Tuning a minibinder against a spider CCHC-type protein

A loop phenylalanine stood out on the target, a CCHC-type domain-containing protein from the spider Araneus ventricosus. On a surface rich in arginine and lysine, its ring offered a nonpolar patch, and both helices of a 70-residue minibinder rested against it.

The target sequence: MLELREKITEELKSQGVIHVRRITIRRDGQLLNTKHLILTFDSNKLPEHIKAGYMRLSVRTYIPNPLRCFKCQRFGHSKTSCRGTLTCARCAEVGHESTDCTRTEKCVNCKGEHTSFSRNCFAWKQEKEIITTKIKKQISYQEARKLVKSQTPTPGNSYVSVAKKSISAPSADRNKDLYCFYF

The starting binder: SEEEMEEFMKEMHRYMESMLNMARKEYKRKGKSDEDFEDFVFDAMMELEQQIEEAGANFNDYEFEFEIKN

Predicted structure:
């Protein structure tokens, strides 16, 4: 696990890193470091690798996940701009927060039996594909949406397998230690 | 206002902690690895960043600590 000591922090700064955040969680009162770092660079020209002590770490561009409203759980806007109704992320019922909800899981977006934050959701996957298309083709959200929907039949088709083949996600390398992000 | 932003951050923290605990419980039940859960946590933090930035705040100005039940 990468430790952020003064020497390594200075080494990262010399490579254009202006902010480092290690993602940690507290479990049963014990502070646990996760494997991920979020690096903020001083420019949008990102190196392919970064050196941290004796380690050479791969840098990859982060493609953002769909923006899911934390109030109504629908995609495409944030809580501060939401004109919808408070909707539980666990059960999809209106009028209560998901905190302490124990009801049967139901997704607001696809109506399936999972939470609205599930990555197994068809609606989530389709929205991710739209965003990926928008970024890769440098087109508008609406143009990307039209393109993705014209290539994707109604739910139950295997568009996801076609998109994954053309995108060629690394098959074995999901456990990268470093994520990079320019602002 | 400062009071409104402080309340917003408290709401975001509460929502995130609730979501992460629900996800932890699901991942344990389904036999998913700790690494799979850590990937979910990373994605959730990036989604939190989007919410904070849309509210007009800088994600890097805030520190977040979540208590996750085992």
């Amino acid at each position: 696990m990468l430790e952020l000591r003064e020497k390594i922090t200075e080494e990262l700064k010399s490579q254009g890193v202006i902010h480092v955040r290690r993602i940690t969680i507290r479990r049963d009162g014990q502070l646990l470091n996760t494997k991920h770092l979020i690096l903020t660079f001083d420019s949008n020209k990102l190196p392919e690798h970064i050196k941290a002590g004796y380690m050479r770490l791969s840098v990859r561009t982060y493609i953002p996940n769909p923006l899911r409203c934390f109030k109504c759980q629908r995609f495409g806007h944030s809580k501060t701009s939401c004109r919808g109704t408070l909707t539980c992320a666990r059960c999809a019922e209106v009028g209560h927060e998901s905190t302490d909800c124990t009801r049967t899981e139901k997704c607001v977006n696809c109506k399936g039996e999972h939470t609205s934050f599930s990555r197994n959701c068809f609606a989530w996957k389709q929205e991710k594909e739209i965003i990926t298309t928008k970024i890769k083709k440098q087109i508008s959200y609406q143009e990307a949406r039209k393109l993705v929907k014209s290539q994707t039949p109604t739910p139950g088709n295997s568009y996801v397998s076609v998109a994954k083949k053309s995108i060629s996600a690394p098959s074995a390398d999901r456990n990268k230690d470093l994520y990079c992000f320019y602002f | 206002s400062e009071e409104e932003m402080e309340e917003f951050m408290k709401e975001m923290h509460r929502y995130m902690e609730s979501m992460l605990n629900m996800a932890r419980k699901e991942y344990k039940r389904k036999g998913k690895s700790d690494e799979d859960f850590e990937d979910f946590v990373f994605d959730a933090m990036m989604e939190l960043e989007q919410q904070i930035e849309e509210a007009g705040a800088n994600f890097n100005d805030y520190e977040f600590e979540f208590e996750i039940k085992n």

The binder's first helix met that ring, Phe70, with Met12, Tyr15 and Met16. Its second helix presented acidic residues to the target's basic ones, and its tail ran along a target strand. Every structure and every change in binding described here was computed, and none was measured. Each variant was made from the best design so far, called the reference, and compared with it.

The first substitution, D39S, replaced a second-helix aspartate that formed a salt bridge with target Lys35 and a hydrogen bond with His36. Predicted binding was on par with that of the reference, so the starting design stayed. The serine only grazed His36. The lost bonds were probably worth little, as often happens where water competes for polar groups.

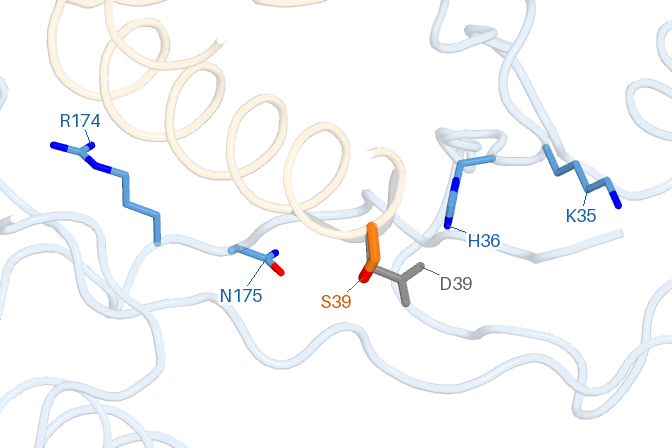
D39S near target Lys35 and His36, with the old side chain in gray, the new one in orange and target residues in blue. Each close-up shows one of several predicted models, with close polar atoms joined by dashes; only those that persist from model to model count as bonds in the text.

The next variant combined E35K, E47K and E49S in the second helix. Glu47 had a hydrogen bond to target Asn65 and a salt bridge to Arg119, while Glu35 merely brushed target Lys35 and Glu49 had no lasting partner. The trio was predicted to leave the binder holding on far less tightly, and was dropped. No reliable bound arrangement emerged. Bringing lysines toward a basic surface plausibly caused repulsion, though no single substitution could be blamed.

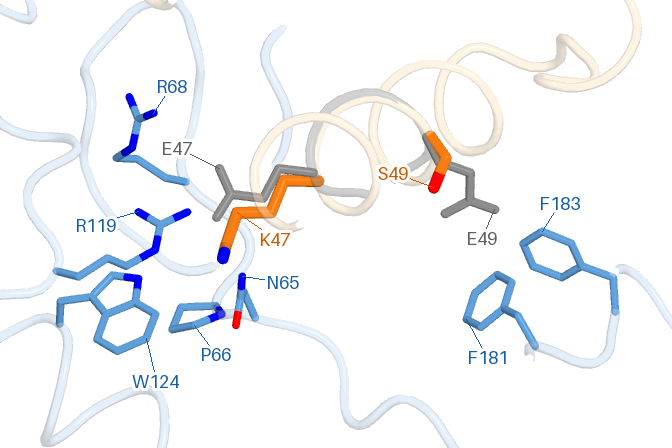
E47K and E49S laid onto the reference pose, with target Asn65, Arg68 and Arg119.

In the tail, E67I replaced a glutamate that lay against target Arg26 and hydrogen-bonded to the backbone of Gly29. It left the modelled stability of the complex essentially unchanged and was not kept. Isoleucine hardly reached Arg26, which suggested that the glutamate's contacts were dispensable.

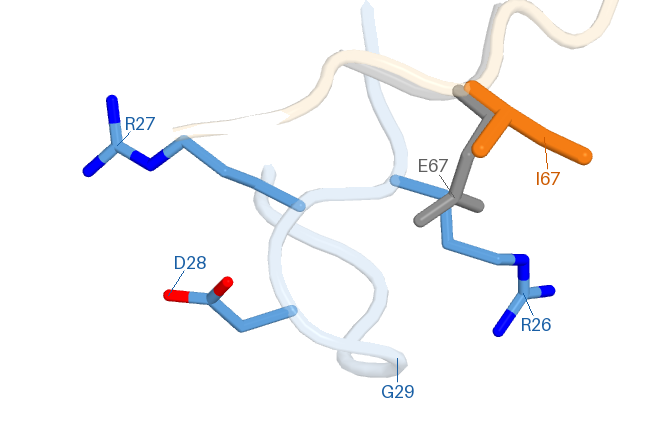
E67I beside target Arg26, Arg27, Asp28 and Gly29.

D43A removed a second-helix carboxylate paired with target Arg119. Computed binding roughly matched that of the reference, which stayed in place. Alanine made only glancing contact with target Tyr62, Asn65 and Arg119. The binder's Glu47 also paired with Arg119 and may have covered for the loss.

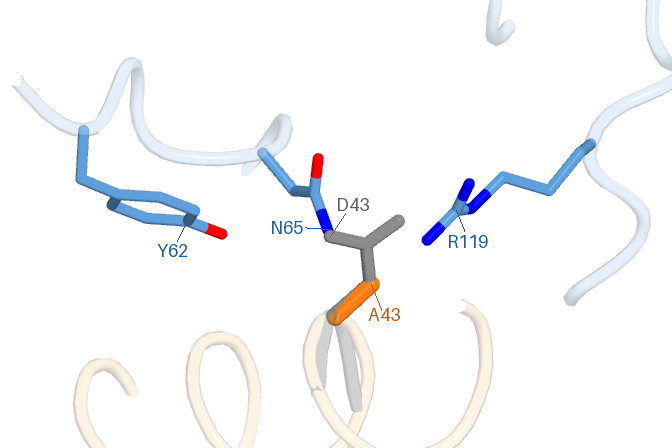
D43A with target Tyr62, Asn65 and Arg119.

In the first helix, R14K exchanged an arginine that formed a salt bridge with target Glu97. The binder was expected to hold about as tightly as before, and arginine was retained. Lysine kept the charge but only skimmed target Glu97 and Thr99. A salt bridge appeared between binder Glu63 and target Arg21, so the original pairing was perhaps minor, or its loss was offset.

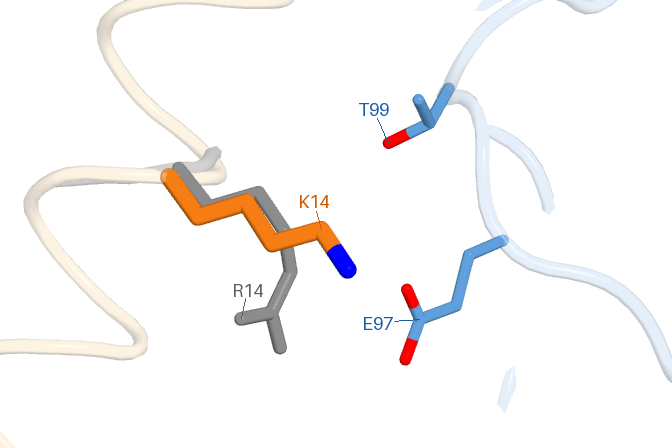
R14K near target Glu97 and Thr99.

E53S changed a second-helix glutamate that had no consistent contact with the target. It stabilized the predicted complex, and this variant became the reference. Serine scarcely touched target Asn175, while binder Asp43 gained a hydrogen bond to target Asn65. These small shifts did not clearly explain the gain.

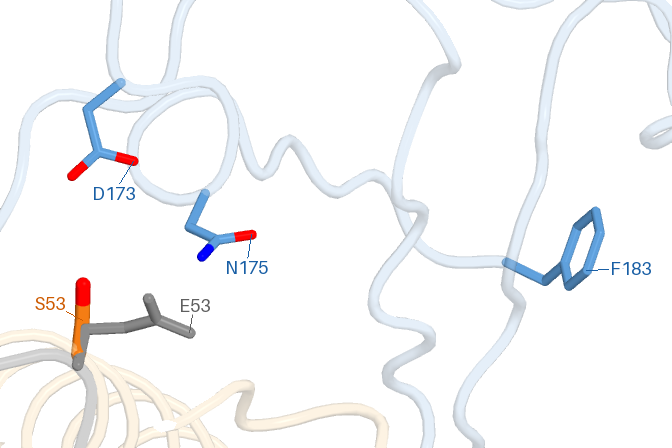
E53S with target Asp173, Asn175 and Phe183.

F8L, E11R and F42T came together. In the first helix, Phe8 rested on target Thr80 and Glu11 paired with target Lys79; in the second, Phe42 nestled among target Ile23, His36, Tyr62 and Cys180. Predicted binding was worse than that of the reference, and the variant was discarded. Leucine still reached Thr80, but arginine lost the salt bridge. Threonine kept Ile23 and hydrogen-bonded to His36 while giving up Tyr62 and Cys180, and binder Met12 slipped off target Phe70 and Lys79. Reduced packing, the charge reversal or both could have been responsible.

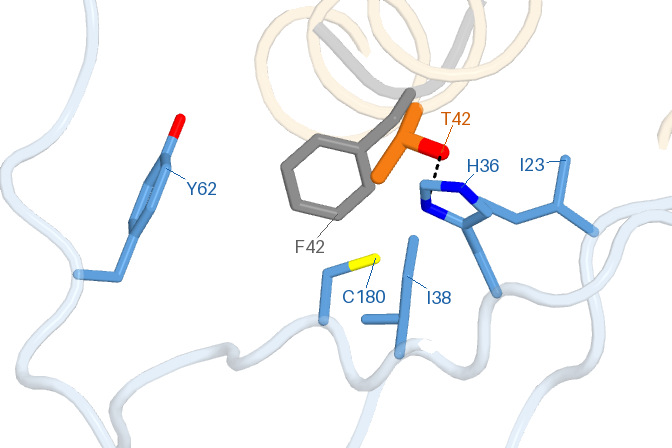
F42T among target Ile23, His36, Ile38, Tyr62 and Cys180.

Another variant joined D34E in the second helix with F66Q and I68F in the tail. Asp34 paired with target Arg27, both tail residues made backbone hydrogen bonds with target Arg26, and Ile68 leaned on target Ile25. The changes were predicted to loosen binding greatly and were rejected. All those contacts survived, so they did not explain the drop. Among shifts elsewhere, binder Glu38 lost its hold on target Thr34 and Lys35. The new side chains may have altered how the binder sat.

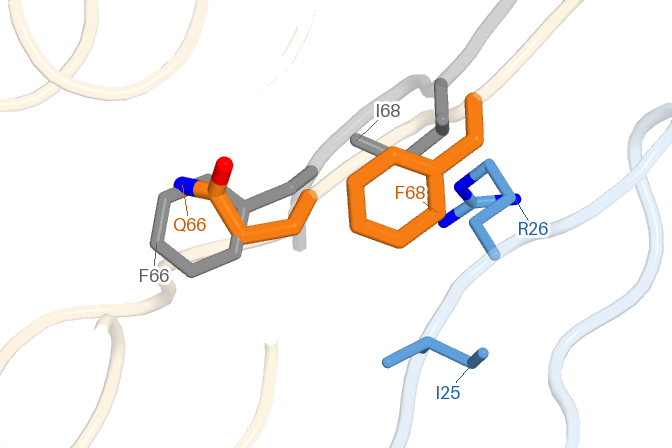
I68F and F66Q alongside target Ile25 and Arg26.

S18G removed a first-helix side chain that touched target Thr99. The computed complex was about as stable as before, and the reference stood. Glycine made only faint contact with Thr99, implying that the serine had contributed little.

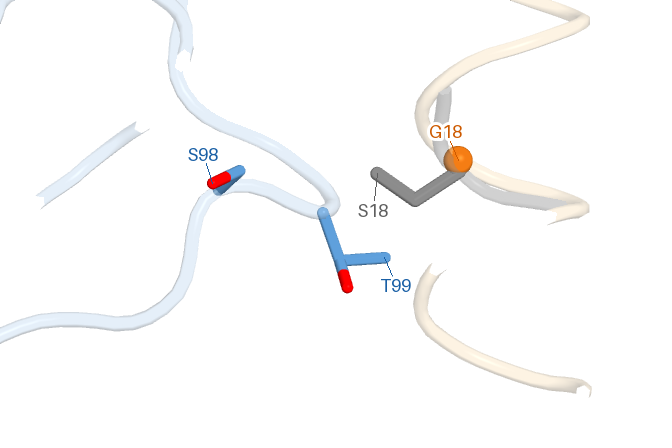
S18G near target Ser98 and Thr99.

E54K and A55Y, at the end of the second helix, were tried with E65H in the tail. Glu54 touched target Ser78, Ala55 touched target Thr80, and Glu65 formed a salt bridge with target Arg26. Modelled binding was weaker than that of the reference, so none was carried forward. Lysine and tyrosine kept those neighbors, with lysine also reaching target Leu67. Histidine found no stable partner, although binder Glu67 took over the bridge, and binder Phe42 lost target Tyr62. Lost packing or a more positive binder might have accounted for the decline.

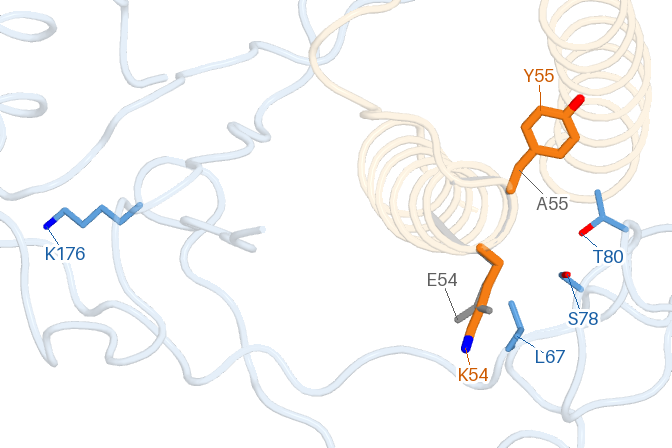
E54K and A55Y with target Leu67, Ser78, Thr80 and Lys176.

D39G returned to the aspartate that bonded to target Lys35 and His36. It was expected to leave binding about as tight, and was not adopted. Glycine just brushed target His36 and Arg119, while binder Asn70 gained hydrogen bonds to target Arg27 and Asp28. Like the earlier serine, it suggested that position 39 did not need a charge.

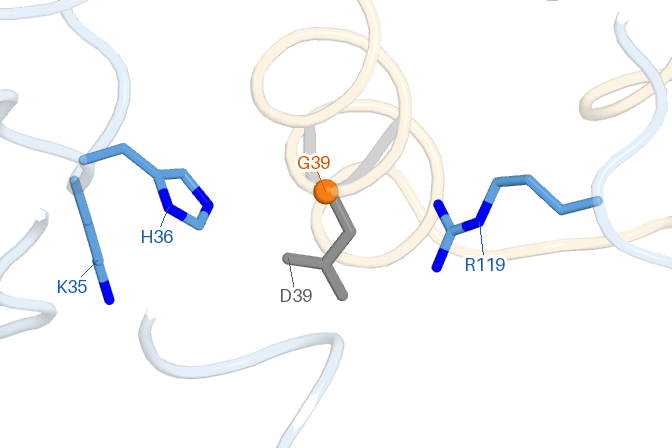
D39G with target Lys35, His36 and Arg119.

S18N, D34E and E65T spanned both helices and the tail. Ser18 touched target Thr99, while Asp34 and Glu65 paired with target Arg27 and Arg26, respectively. Together the substitutions stabilized the modelled complex, and all three entered the reference. Asparagine added a hydrogen bond to Thr99, glutamate preserved the bridge to Arg27, and threonine lay against Arg26. The amide's longer reach was a plausible benefit, but none of these substitutions was tested alone, and D34E had also appeared in a much poorer variant.

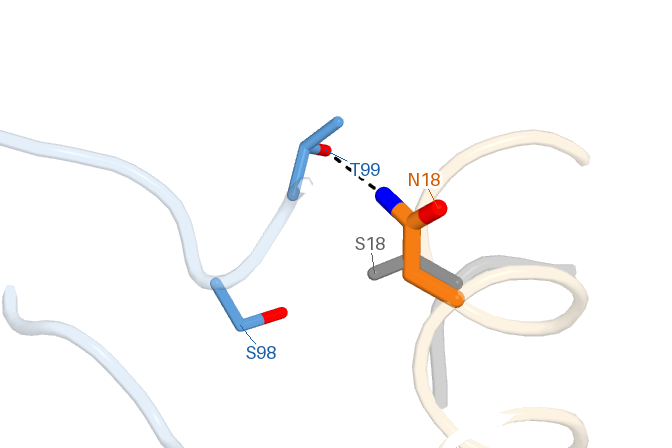
S18N beside target Ser98 and Thr99.

S53E restored the original glutamate in place of a serine that now grazed target Arg174. Predicted stability hardly changed, so serine stayed. Glutamate again had no regular partner. Since the reversal did not undo the earlier gain, serine's advantage apparently depended on the rest of the sequence.

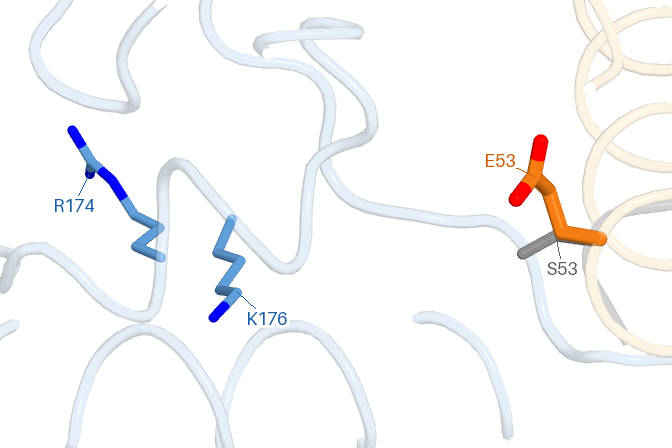
S53E near target Arg174 and Lys176.

E63D shortened a tail glutamate that formed a salt bridge with target Arg21. Computed binding was level with that of the reference, and glutamate remained. Aspartate fell almost out of reach of Arg21, suggesting another salt bridge that the complex could spare.

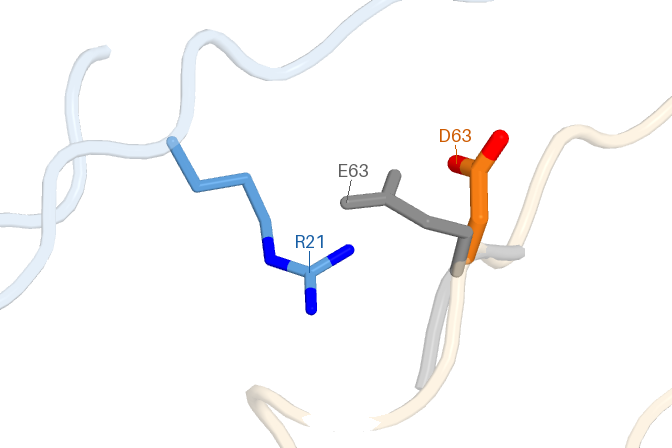
E63D beside target Arg21.

E47D shortened the second-helix glutamate that hydrogen-bonded to target Asn65 and by now paired with both Arg68 and Arg119. It was predicted to leave the binder gripping far more tightly, and became part of the reference. Aspartate kept those polar bonds and also settled against target Phe70. Binder Asp43 gained hydrogen bonds to Asn65, and binder Phe42 reached target Ile38. The shorter side chain probably let the helix sit more snugly while still satisfying the arginines.

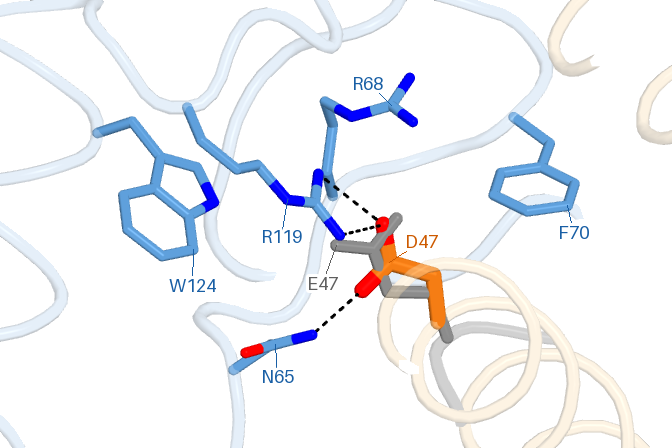
E47D among target Asn65, Arg68, Phe70, Arg119 and Trp124.

E38Q neutralized a second-helix glutamate that touched target Thr34, hydrogen-bonded to the backbone of Lys35 and used its own backbone to bond with His36. It left the predicted complex about as stable and was not retained. Glutamine made the same contacts, so the charge seemed unnecessary.

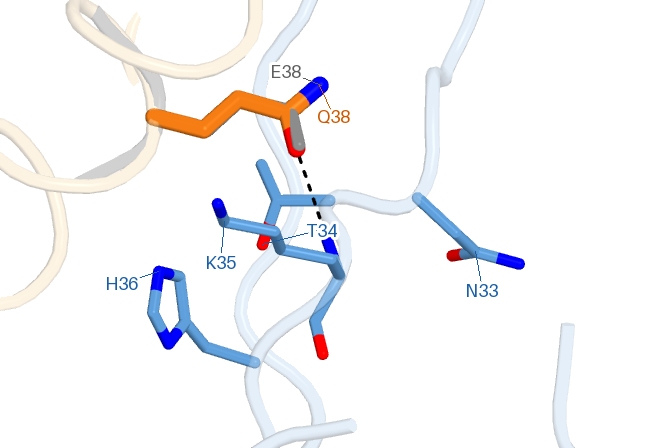
E38Q with target Asn33, Thr34, Lys35 and His36.

The best design overall carried S18N, D34E, E47D, E53S and E65T. It had a confidently modelled interface and was predicted to bind far better than the start.

Its sequence: SEEEMEEFMKEMHRYMENMLNMARKEYKRKGKSEEDFEDFVFDAMMDLEQQISEAGANFNDYEFTFEIKN

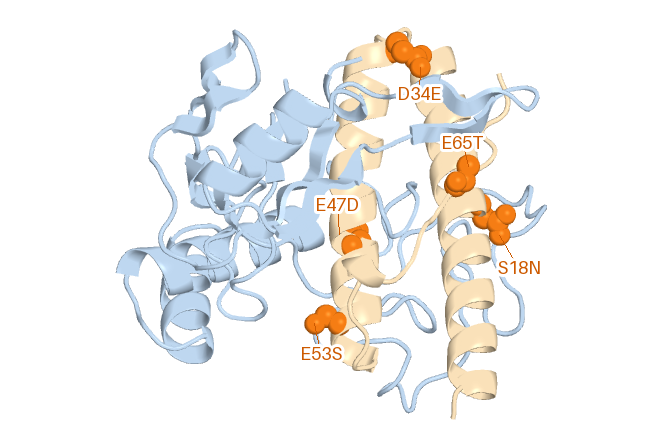
The whole final complex, with the target in pale blue, the binder in pale orange and side chains that differ from the start as orange spheres.

Most clearly, the predictions favored a short acidic side chain at binder position 47, facing target Asn65, Arg68 and Arg119. Around it lay nonpolar contacts from residues that were never substituted: binder Met12, Tyr15 and Met16 on target Phe70, and binder Met19, Met22 and Phe40 on target Phe117. The tail's backbone at positions 66 and 68 paired with target Arg26.

Grouped substitutions gave more tentative support to a large aromatic at binder position 42, a hydrogen-bonding amide at 18, threonine at 65, and the original Phe66 and Ile68. Serine at 53 helped in only one setting, and the acids at 38, 39, 43 and 67 could each be removed with little predicted effect. The main thing to avoid appeared to be added positive charge: every variant that turned a binder acid into lysine or arginine was predicted to bind this basic surface less well, though each carried other changes too.